# Designing a minibinder for a Clostridiaceae PP2C-type phosphatase

The starting design is a 63-residue minibinder that lays its first and third helices against a helix and neighbouring loops of its target, a Stp1/IreP family PP2C-type Ser/Thr phosphatase from a Clostridiaceae bacterium. All structures and binding outcomes here are computed, not measured.

Target sequence: MKDLNMLKKFKVAALSDIGLIREGNEDNYGFVTFEADYPFVCIIADGMGGHLNGELASKIAVEYCQTRLSKDLPSENEPQQIKDLLNDVIQKANIKVYLTSLETPKNKGMGTTLTIAIFYQSSVYIGHIGDSRCYLLRDRYLDCLTIDHTVVHEMIEAGTITEAETYTHPQRHVLTQALGSSGYLRPDIVHMDLQKQDRYLLCSDGLHGYVGENEIENTLAQYNEPENICEILIDKANKEGGKDNITTIVVLYE

Starting design: MDDLDVGDKEARRRLVRRFMDAFKDDPVLRPYLEAMRRVADDGSAEEFAEALQAFIKAAHRVL

In silico complex, binder last:
Amino acid sequence: MKDLNMLKKFKVAALSDIGLIREGNEDNYGFVTFEADYPFVCIIADGMGGHLNGELASKIAVEYCQTRLSKDLPSENEPQQIKDLLNDVIQKANIKVYLTSLETPKNKGMGTTLTIAIFYQSSVYIGHIGDSRCYLLRDRYLDCLTIDHTVVHEMIEAGTITEAETYTHPQRHVLTQALGSSGYLRPDIVHMDLQKQDRYLLCSDGLHGYVGENEIENTLAQYNEPENICEILIDKANKEGGKDNITTIVVLYE
Amino acid sequence: MDDLDVGDKEARRRLVRRFMDAFKDDPVLRPYLEAMRRVADDGSAEEFAEALQAFIKAAHRVL
Repeated sequence: MKDLNMLKKFKVAALSDIGLIREGNEDNYGFVTFEADYPFVCIIADGMGGHLNGELASKIAVEYCQTRLSKDLPSENEPQQIKDLLNDVIQKANIKVYLTSLETPKNKGMGTTLTIAIFYQSSVYIGHIGDSRCYLLRDRYLDCLTIDHTVVHEMIEAGTITEAETYTHPQRHVLTQALGSSGYLRPDIVHMDLQKQDRYLLCSDGLHGYVGENEIENTLAQYNEPENICEILIDKANKEGGKDNITTIVVLYE
Repeated sequence: MDDLDVGDKEARRRLVRRFMDAFKDDPVLRPYLEAMRRVADDGSAEEFAEALQAFIKAAHRVL
């Protein structure tokens, strides 16, 4: 299942921690691997909905993505086909979560974020809904490749608050998009070049809501084992109180 | 996130349209989509709920 050691050009690790306060872990993650180094897929989902219903939502989303992407990724690195596939997978994952929520009153209101990174030859494709994040460290600069689908992000765009004010804002956790909705989603889909020595981090808001970007940048730059990076980042989040579930996927491209 | 009110005809129609857009070319789901469409306009809340449950069961087989 985790054949990550067979990847020759990537060093990969993932770690998910319940944190210090929550009674369950509603984050999920997964991978899709093929016989070669490409394609290689990372998936992270941060579930929500109360009474641990978010755990079911994030599990459904990750498993659906794994099923679809293991079967439907094109045999060639075709950018438009891959971007169209990402959109279809995200739209269908949303429907699957929503239909499951309708089957049982216990599951009412369940939802999840979803962030997918596909490494394919010299390309990276990202599909994104919610406020999990994908960071890139390139040439010692940390760049966030995703945009949070949150009320506070809309407030930043409108100029009514600053980035610093988001950390304490009463609506800092309110999403404007998530899987499990009866409506259409508008996924962010990114296509960019993969470069030698790139380092990627996918993470849930249990990390980036509490550990500053300077600390994330320094940790990604300083360590060369992805397992150590995951452990250090989770420890930093827990030292800030461990208030949420914390999930990290680290991908080092060599 | 959103609760579905099966007695609200506009909510039924929005949901059916959403599922038709997603699955219109799926031969397994087409009969279930047509059944939901018929009862969305003319059916009772109970009839729509039954058609919806049949669709959900079928959709899980293809999703």

Binder helix 1 meets target Lys92, Ile95, Tyr98, Leu99 and the loop around Tyr184, while helix 3 lies along target Leu99, Leu102 and Glu103. The binder's N-terminal loop reaches target Ser182 and Lys108, and its last residue rests near target Tyr64. Below, residues numbered up to 63 are the binder's, and higher numbers are the target's.

## Candidate 1

Q: Does mutating leucine 52 to valine and phenylalanine 55 to leucine disrupt association with the target?

A: Yes, predicted association is severely disrupted. In the parent sequence, the best design so far, these helix 3 residues graze target Leu102 and rest on Leu99, respectively. The mutant cannot be placed reliably on the target. Lost hydrophobic bulk may be responsible, but neither mutation is tested alone.

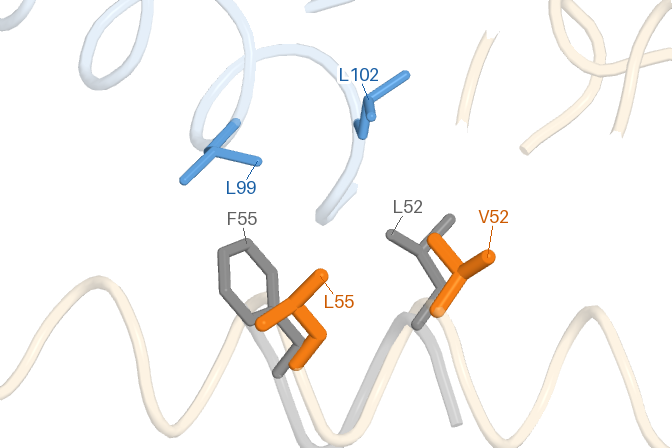
Leucine 52 to valine and phenylalanine 55 to leucine near target Leu99 and Leu102, with old side chains gray, new ones orange and target residues blue. Dashes in these pictures mark polar contacts in a single prediction; the text counts only contacts that most of the models share.

## Candidate 2

Q: True or false: the alanine 22 to aspartate variant would outperform the parent sequence in binding.

A: False, they are predicted to tie. Ala22, in helix 1, only brushes target Lys92 and Ile95, whereas aspartate packs against and hydrogen-bonds to Tyr184. Binder Asp21 loses its own bond to that tyrosine, and Phe23 and Phe55 lose packing, so the changes may cancel.

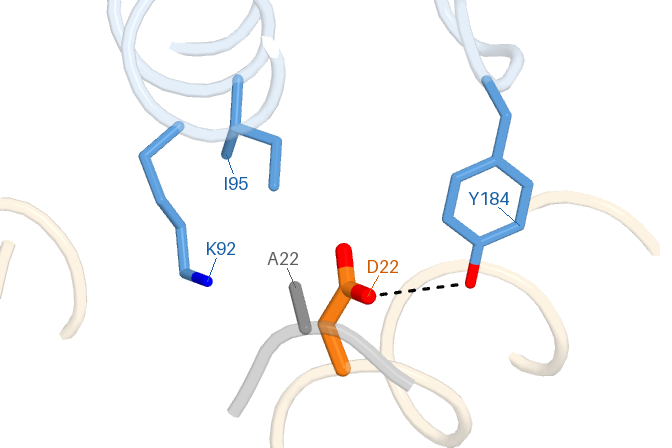
Alanine 22 to aspartate near target Lys92, Ile95 and Tyr184.

## Candidate 3

Q: State whether leucine 63 to serine is favourable or unfavourable for binding.

A: Unfavourable, by prediction. The terminal leucine nestles against target Tyr64, Lys92 and Lys96, its backbone hydrogen-bonding to Lys96. With serine, no dependable binding arrangement emerges. A small polar group probably cannot cover the tyrosine ring and the lysines' hydrocarbon stems.

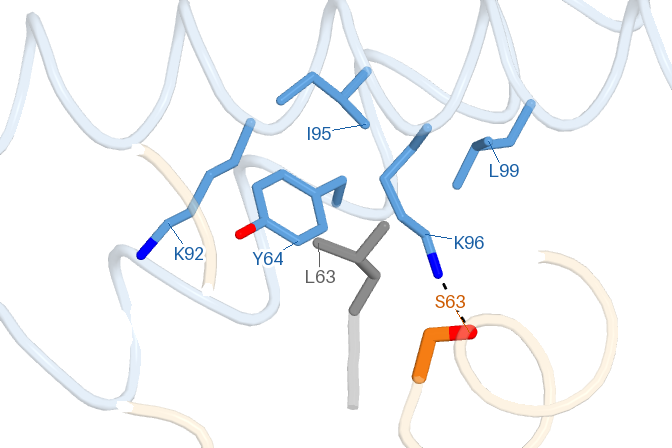
Leucine 63 to serine near target Tyr64, Lys92 and Lys96.

## Candidate 4

Q: Does aspartate 26 to glutamate disrupt association with the target?

A: No, predicted association improves, and the mutation joins the parent sequence. Neither residue at this loop position touches the target consistently. Binder Gln53 gains a hydrogen bond to the backbone of target Leu102, but the contacts do not reveal how the longer acid helps.

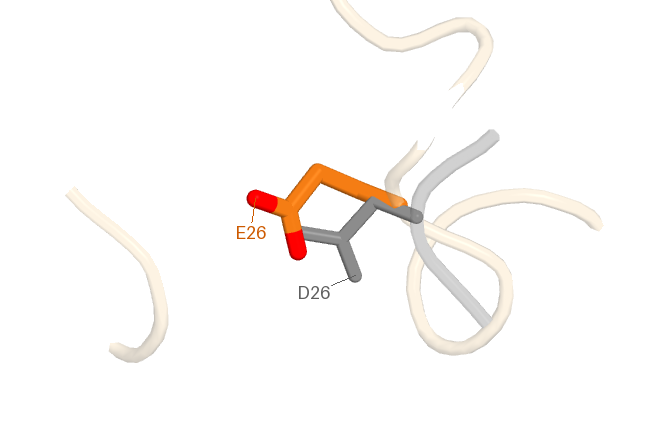
Aspartate 26 to glutamate, with no target residue close enough to draw.

## Candidate 5

Q: True or false: the arginine 18 to tryptophan variant would bind better than the parent sequence.

A: True, it is predicted to bind far better, and it is carried forward. Arg18, in helix 1, lies against target Gly183 and Tyr184 and hydrogen-bonds to that loop. Tryptophan packs across Ser182, Gly183 and Tyr184 and also onto helical Ile95 and Tyr98, so its broad ring plausibly bridges loop and helix. Nearby, binder Ala22 gains packing on Tyr184 and a backbone hydrogen bond to Lys92.

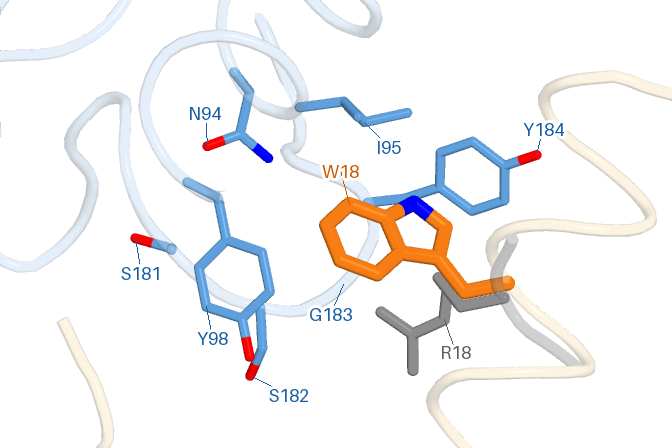
Arginine 18 to tryptophan near target Ile95, Tyr98, Ser182 and Tyr184.

## Candidate 6

Q: Is leucine 4 to phenylalanine favourable or unfavourable for binding?

A: Neither; the prediction looks neutral. Leu4, in the N-terminal loop, rests on target Leu102, while phenylalanine only skims Tyr98 and Leu102. New packing between binder Asp3 and target Lys108 may offset the looser fit.

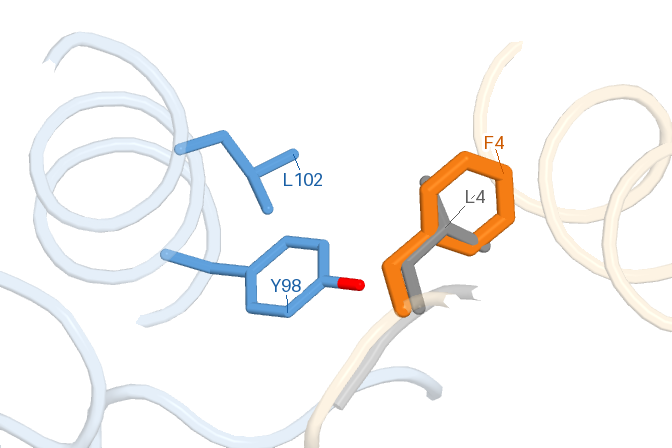
Leucine 4 to phenylalanine near target Tyr98 and Leu102.

## Candidate 7

Q: Does alanine 22 to lysine disrupt association with the target?

A: Yes, modelled association is much weaker. Ala22 sits against target Tyr184, with backbone hydrogen bonds to it and Lys92. Lysine lies on Ile95 instead, and binder Trp18 loses its packing on Ile95, Gly183 and Tyr184. The long side chain may displace the tryptophan, which is absent from the design that tolerates aspartate here.

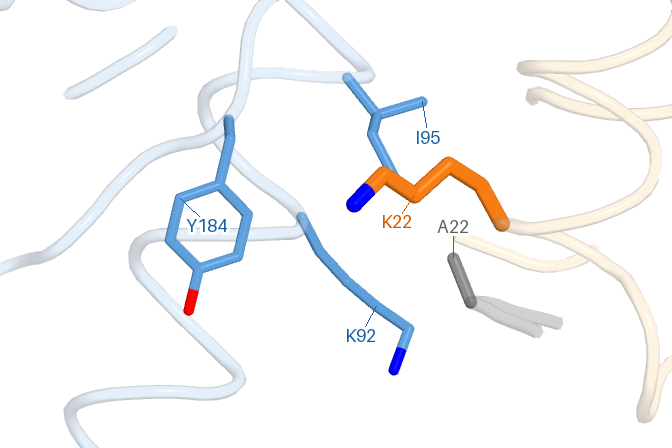
Alanine 22 to lysine near target Lys92, Ile95 and Tyr184.

## Candidate 8

Q: True or false: a variant with aspartate 2 to proline and alanine 59 to methionine would outperform the parent sequence.

A: False, it is expected to bind far worse. Asp2 lightly touches target Tyr98 and Ser182, and proline only Tyr98. In helix 3, methionine packs against Leu99, which alanine scarcely reaches. Binder Leu15 and Phe19 lose their hold on Tyr98, and Ile56 on Leu102. These losses may explain the drop, though neither mutation can be singled out.

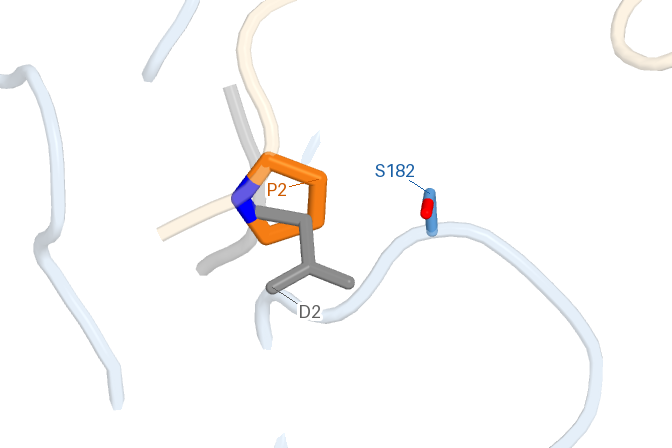
Aspartate 2 to proline near target Ser182.

## Candidate 9

Q: State whether isoleucine 56 to tryptophan with histidine 60 to glutamine is favourable or unfavourable for binding.

A: Unfavourable, as modelled. Ile56 covers target Leu99, Leu102 and Glu103. Tryptophan trades Leu102 for Lys96 and hydrogen-bonds to Glu103, while glutamine loses the bond His60 makes there. The binder shifts, and its Asp3 loses a salt bridge to target Lys108. The pair may seat helix 3 less well.

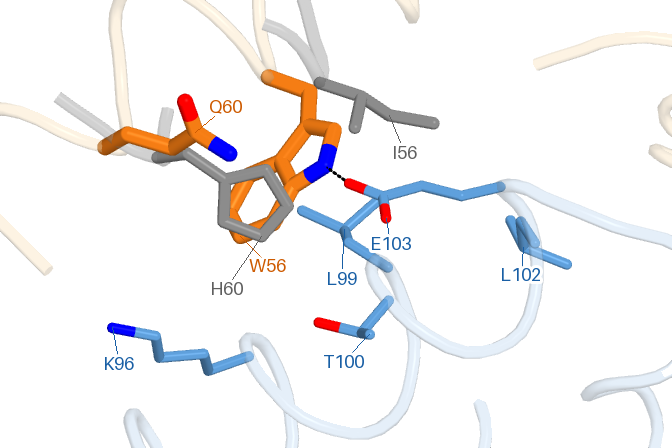
Isoleucine 56 to tryptophan and histidine 60 to glutamine near target Lys96, Leu99 and Glu103.

## Candidate 10

Q: Does mutating glutamine 53 to methionine and histidine 60 to leucine disrupt association?

A: No, association is predicted to improve, and both mutations are kept. Gln53 merely grazes target Leu102, whereas methionine lies against Glu103. Leu60 exchanges histidine's hydrogen bond to Glu103 for packing on Lys96 and Leu99. Together they suggest that nonpolar coverage of this helix is worth more than that polar contact.

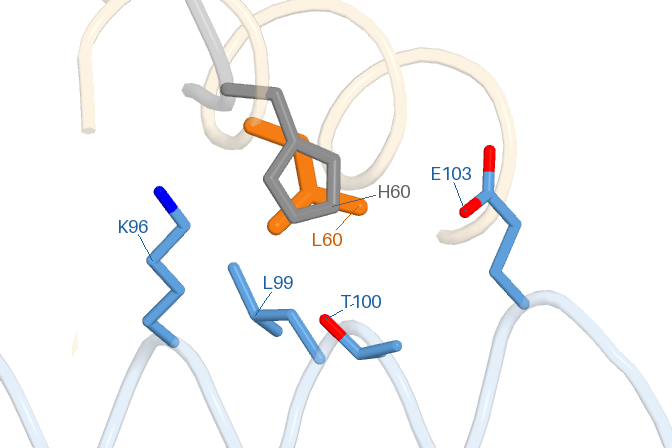
Histidine 60 to leucine near target Lys96, Leu99 and Glu103.

## Candidate 11

Q: True or false: a variant with aspartate 21 to glutamate and leucine 63 to phenylalanine would outperform the parent sequence.

A: False, its predicted binding is weaker. Glutamate touches target Tyr184 but lacks aspartate's hydrogen bond to it. Phenylalanine keeps leucine's packing on Tyr64, Lys92, Ile95 and Lys96 but loses the backbone bond to Lys96. Binder Ala22 also loses its bond to Lys92. Disturbed hydrogen bonding, from either mutation or both, is a plausible cause.

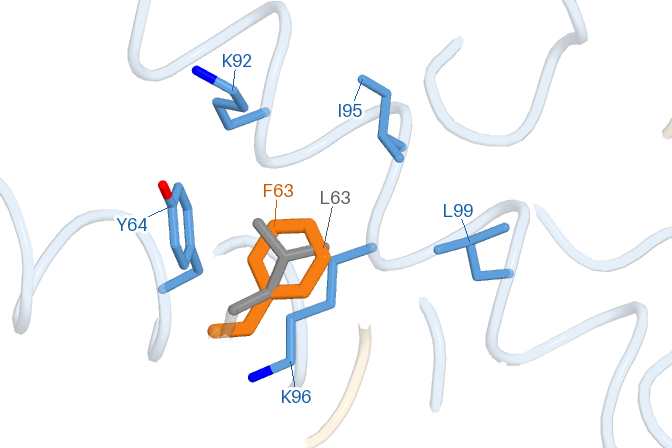
Leucine 63 to phenylalanine near target Tyr64, Lys92, Ile95 and Lys96.

## Candidate 12

Q: Is leucine 63 to glutamine favourable or unfavourable for binding?

A: Strongly unfavourable, according to the prediction. Leucine fits against target Tyr64, Lys92, Ile95 and Lys96, while glutamine hardly reaches Tyr64 and Lys96. As with serine, a polar side chain seems a poor match for this patch, even at a size closer to leucine's.

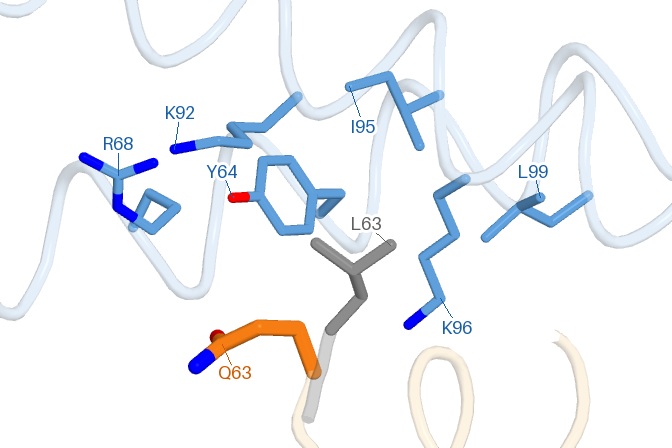
Leucine 63 to glutamine near target Tyr64, Lys92, Ile95 and Lys96.

## Candidate 13

Q: Does mutating serine 44 to threonine and arginine 61 to lysine disrupt association?

A: No, computed association is essentially unaffected. Neither loop position 44 nor helix 3 position 61 makes lasting contact with the target before or after, which probably explains why these conservative swaps matter little. The parent sequence stays.

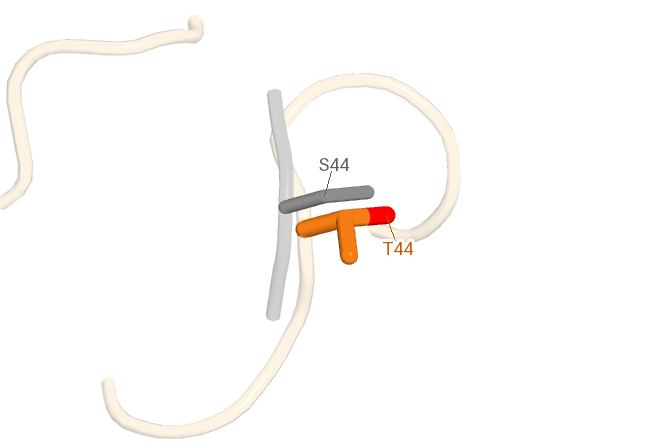
Serine 44 to threonine, with no target residue near enough to show.

## Candidate 14

Q: True or false: the lysine 57 to glutamate variant would bind better than the parent sequence.

A: False, the two are expected to tie. Lys57, in helix 3, only brushes target Glu103, and glutamate makes no stable contact. Binder Met53 also comes off Glu103, suggesting that neither contact contributes much.

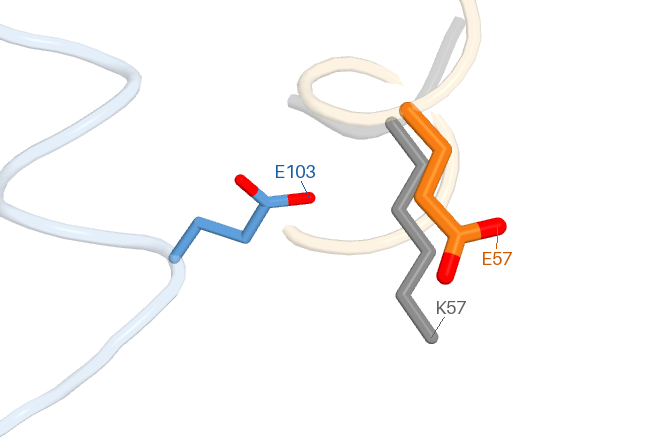
Lysine 57 to glutamate near target Glu103.

## Candidate 15

Q: State whether aspartate 2 to methionine with phenylalanine 19 to tyrosine is favourable or unfavourable for binding.

A: Highly unfavourable, as computed. Methionine loses aspartate's hydrogen bond to target Ser182 and only skims Tyr98 and Leu102. Phe19, in helix 1, lies on Tyr98 and Leu99, whereas tyrosine lies on Ile95 and Leu99. Binder Leu15 and Trp18 also lose their packing on Tyr98. The missing bond, the added hydroxyl in a nonpolar setting, or both could be responsible.

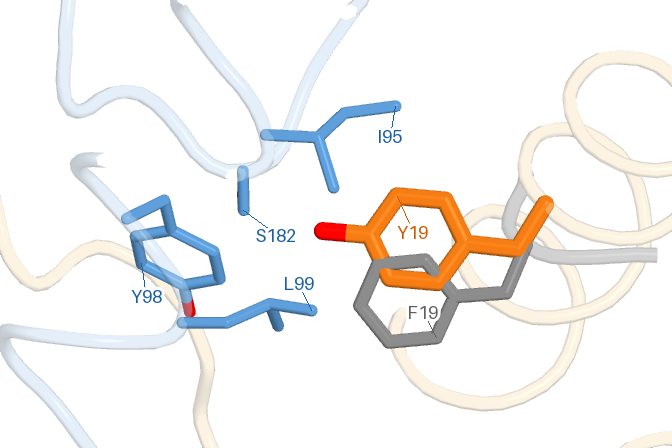
Phenylalanine 19 to tyrosine near target Ile95, Tyr98 and Leu99.

## Candidate 16

Q: Does methionine 53 to arginine disrupt association with the target?

A: No, predicted association is about the same. Arginine gives up methionine's packing on target Glu103 and finds no regular partner, while binder Asp21 gains packing on Tyr184. This tolerance hints that Leu60 supplies more of the gain in candidate 10.

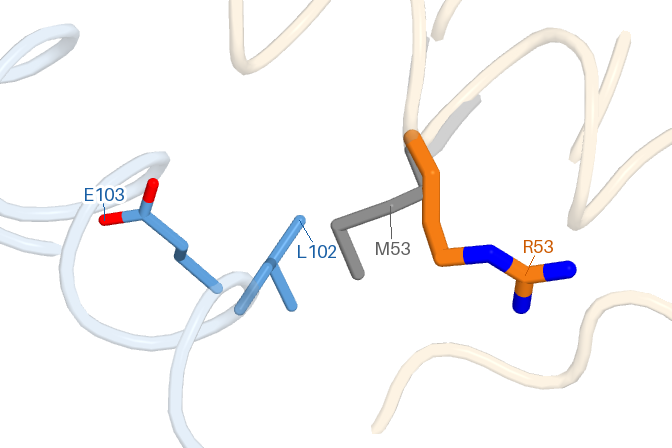
Methionine 53 to arginine near target Leu102 and Glu103.

## Candidate 17

Q: True or false: a variant with tryptophan 18 to threonine and methionine 53 to histidine would outperform the parent sequence.

A: False, its modelled binding is far poorer. Of tryptophan's spread across the target's helix and loop, threonine retains only a faint touch on Ser182. Histidine loses the packing on Glu103, and binder Ala22 its backbone bond to Tyr184. Since position 53 tolerates arginine, the missing ring is the likelier cause, though this candidate does not isolate it.

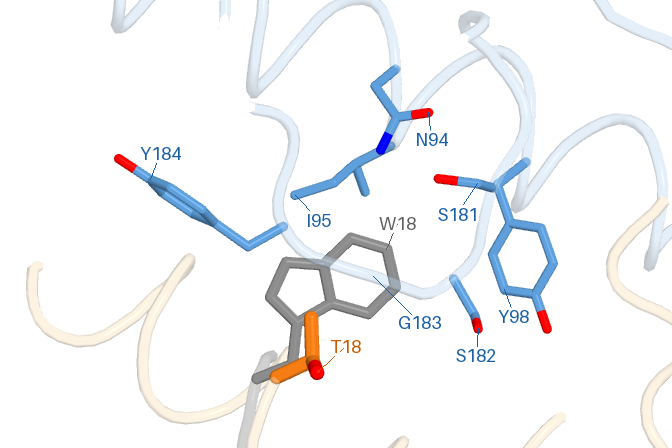
Tryptophan 18 to threonine near target Ile95, Tyr98, Ser182 and Tyr184.

## Candidate 18

Q: State whether tryptophan 18 to lysine is favourable or unfavourable for binding.

A: Unfavourable, with a large predicted loss. Lysine keeps most of tryptophan's neighbours and adds hydrogen bonds to the backbone of target Ser181, Ser182 and Gly183, but it loses Tyr98. Binder Leu4 also slips off Leu102, and Ala22 loses its bond to Tyr184. Hydrogen bonds from a flexible chain apparently cannot replace a rigid aromatic surface.

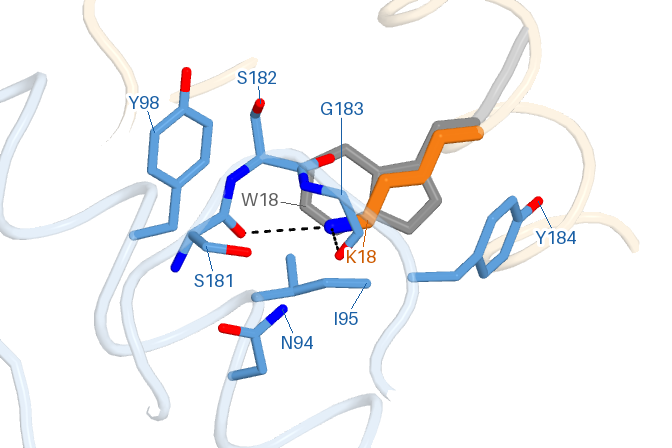
Tryptophan 18 to lysine near target Ile95, Tyr98, Ser182 and Tyr184.

## What this target wants from a binder

The best design is candidate 10, predicted to bind far better than the start and with a confidently modelled interface. It carries aspartate 26 to glutamate, arginine 18 to tryptophan, glutamine 53 to methionine and histidine 60 to leucine.

Final design: MDDLDVGDKEARRRLVRWFMDAFKDEPVLRPYLEAMRRVADDGSAEEFAEALMAFIKAALRVL

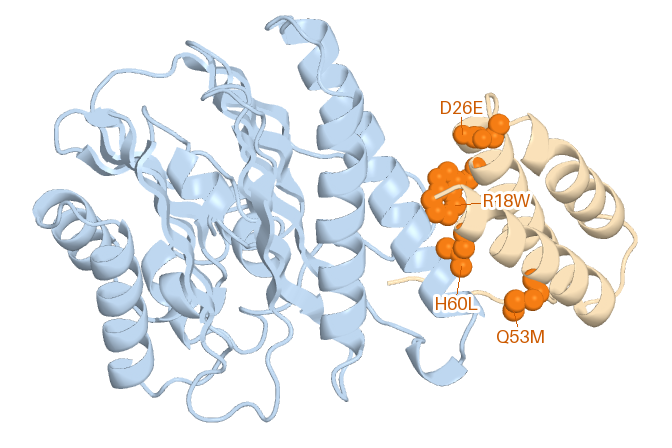
The final complex, with the target pale blue, the binder pale orange and side chains that differ from the start as orange spheres.

The predictions favour a large aromatic side chain at binder position 18, spanning target Ile95, Tyr98 and the loop from Ser182 to Tyr184. Beside it, they favour keeping a small Ala22 and the hydrogen bonds from Asp21 to Tyr184 and Asp2 to Ser182, although those aspartates are changed only alongside other mutations.

Along the target helix they favour nonpolar coverage: Leu15 and Phe19 on Tyr98, Phe55, Ile56 and Leu60 around Leu99, and Leu63 against Tyr64 and the lysine stems. Glutamate is preferred to aspartate at 26 for reasons that remain unclear, while positions 4, 44, 53, 57 and 61 each tolerate some change.

They disfavour polar residues at 63, lysine at 22 beside the tryptophan, trading that ring for hydrogen bonds, and combinations that pull helix 1 off target Tyr98.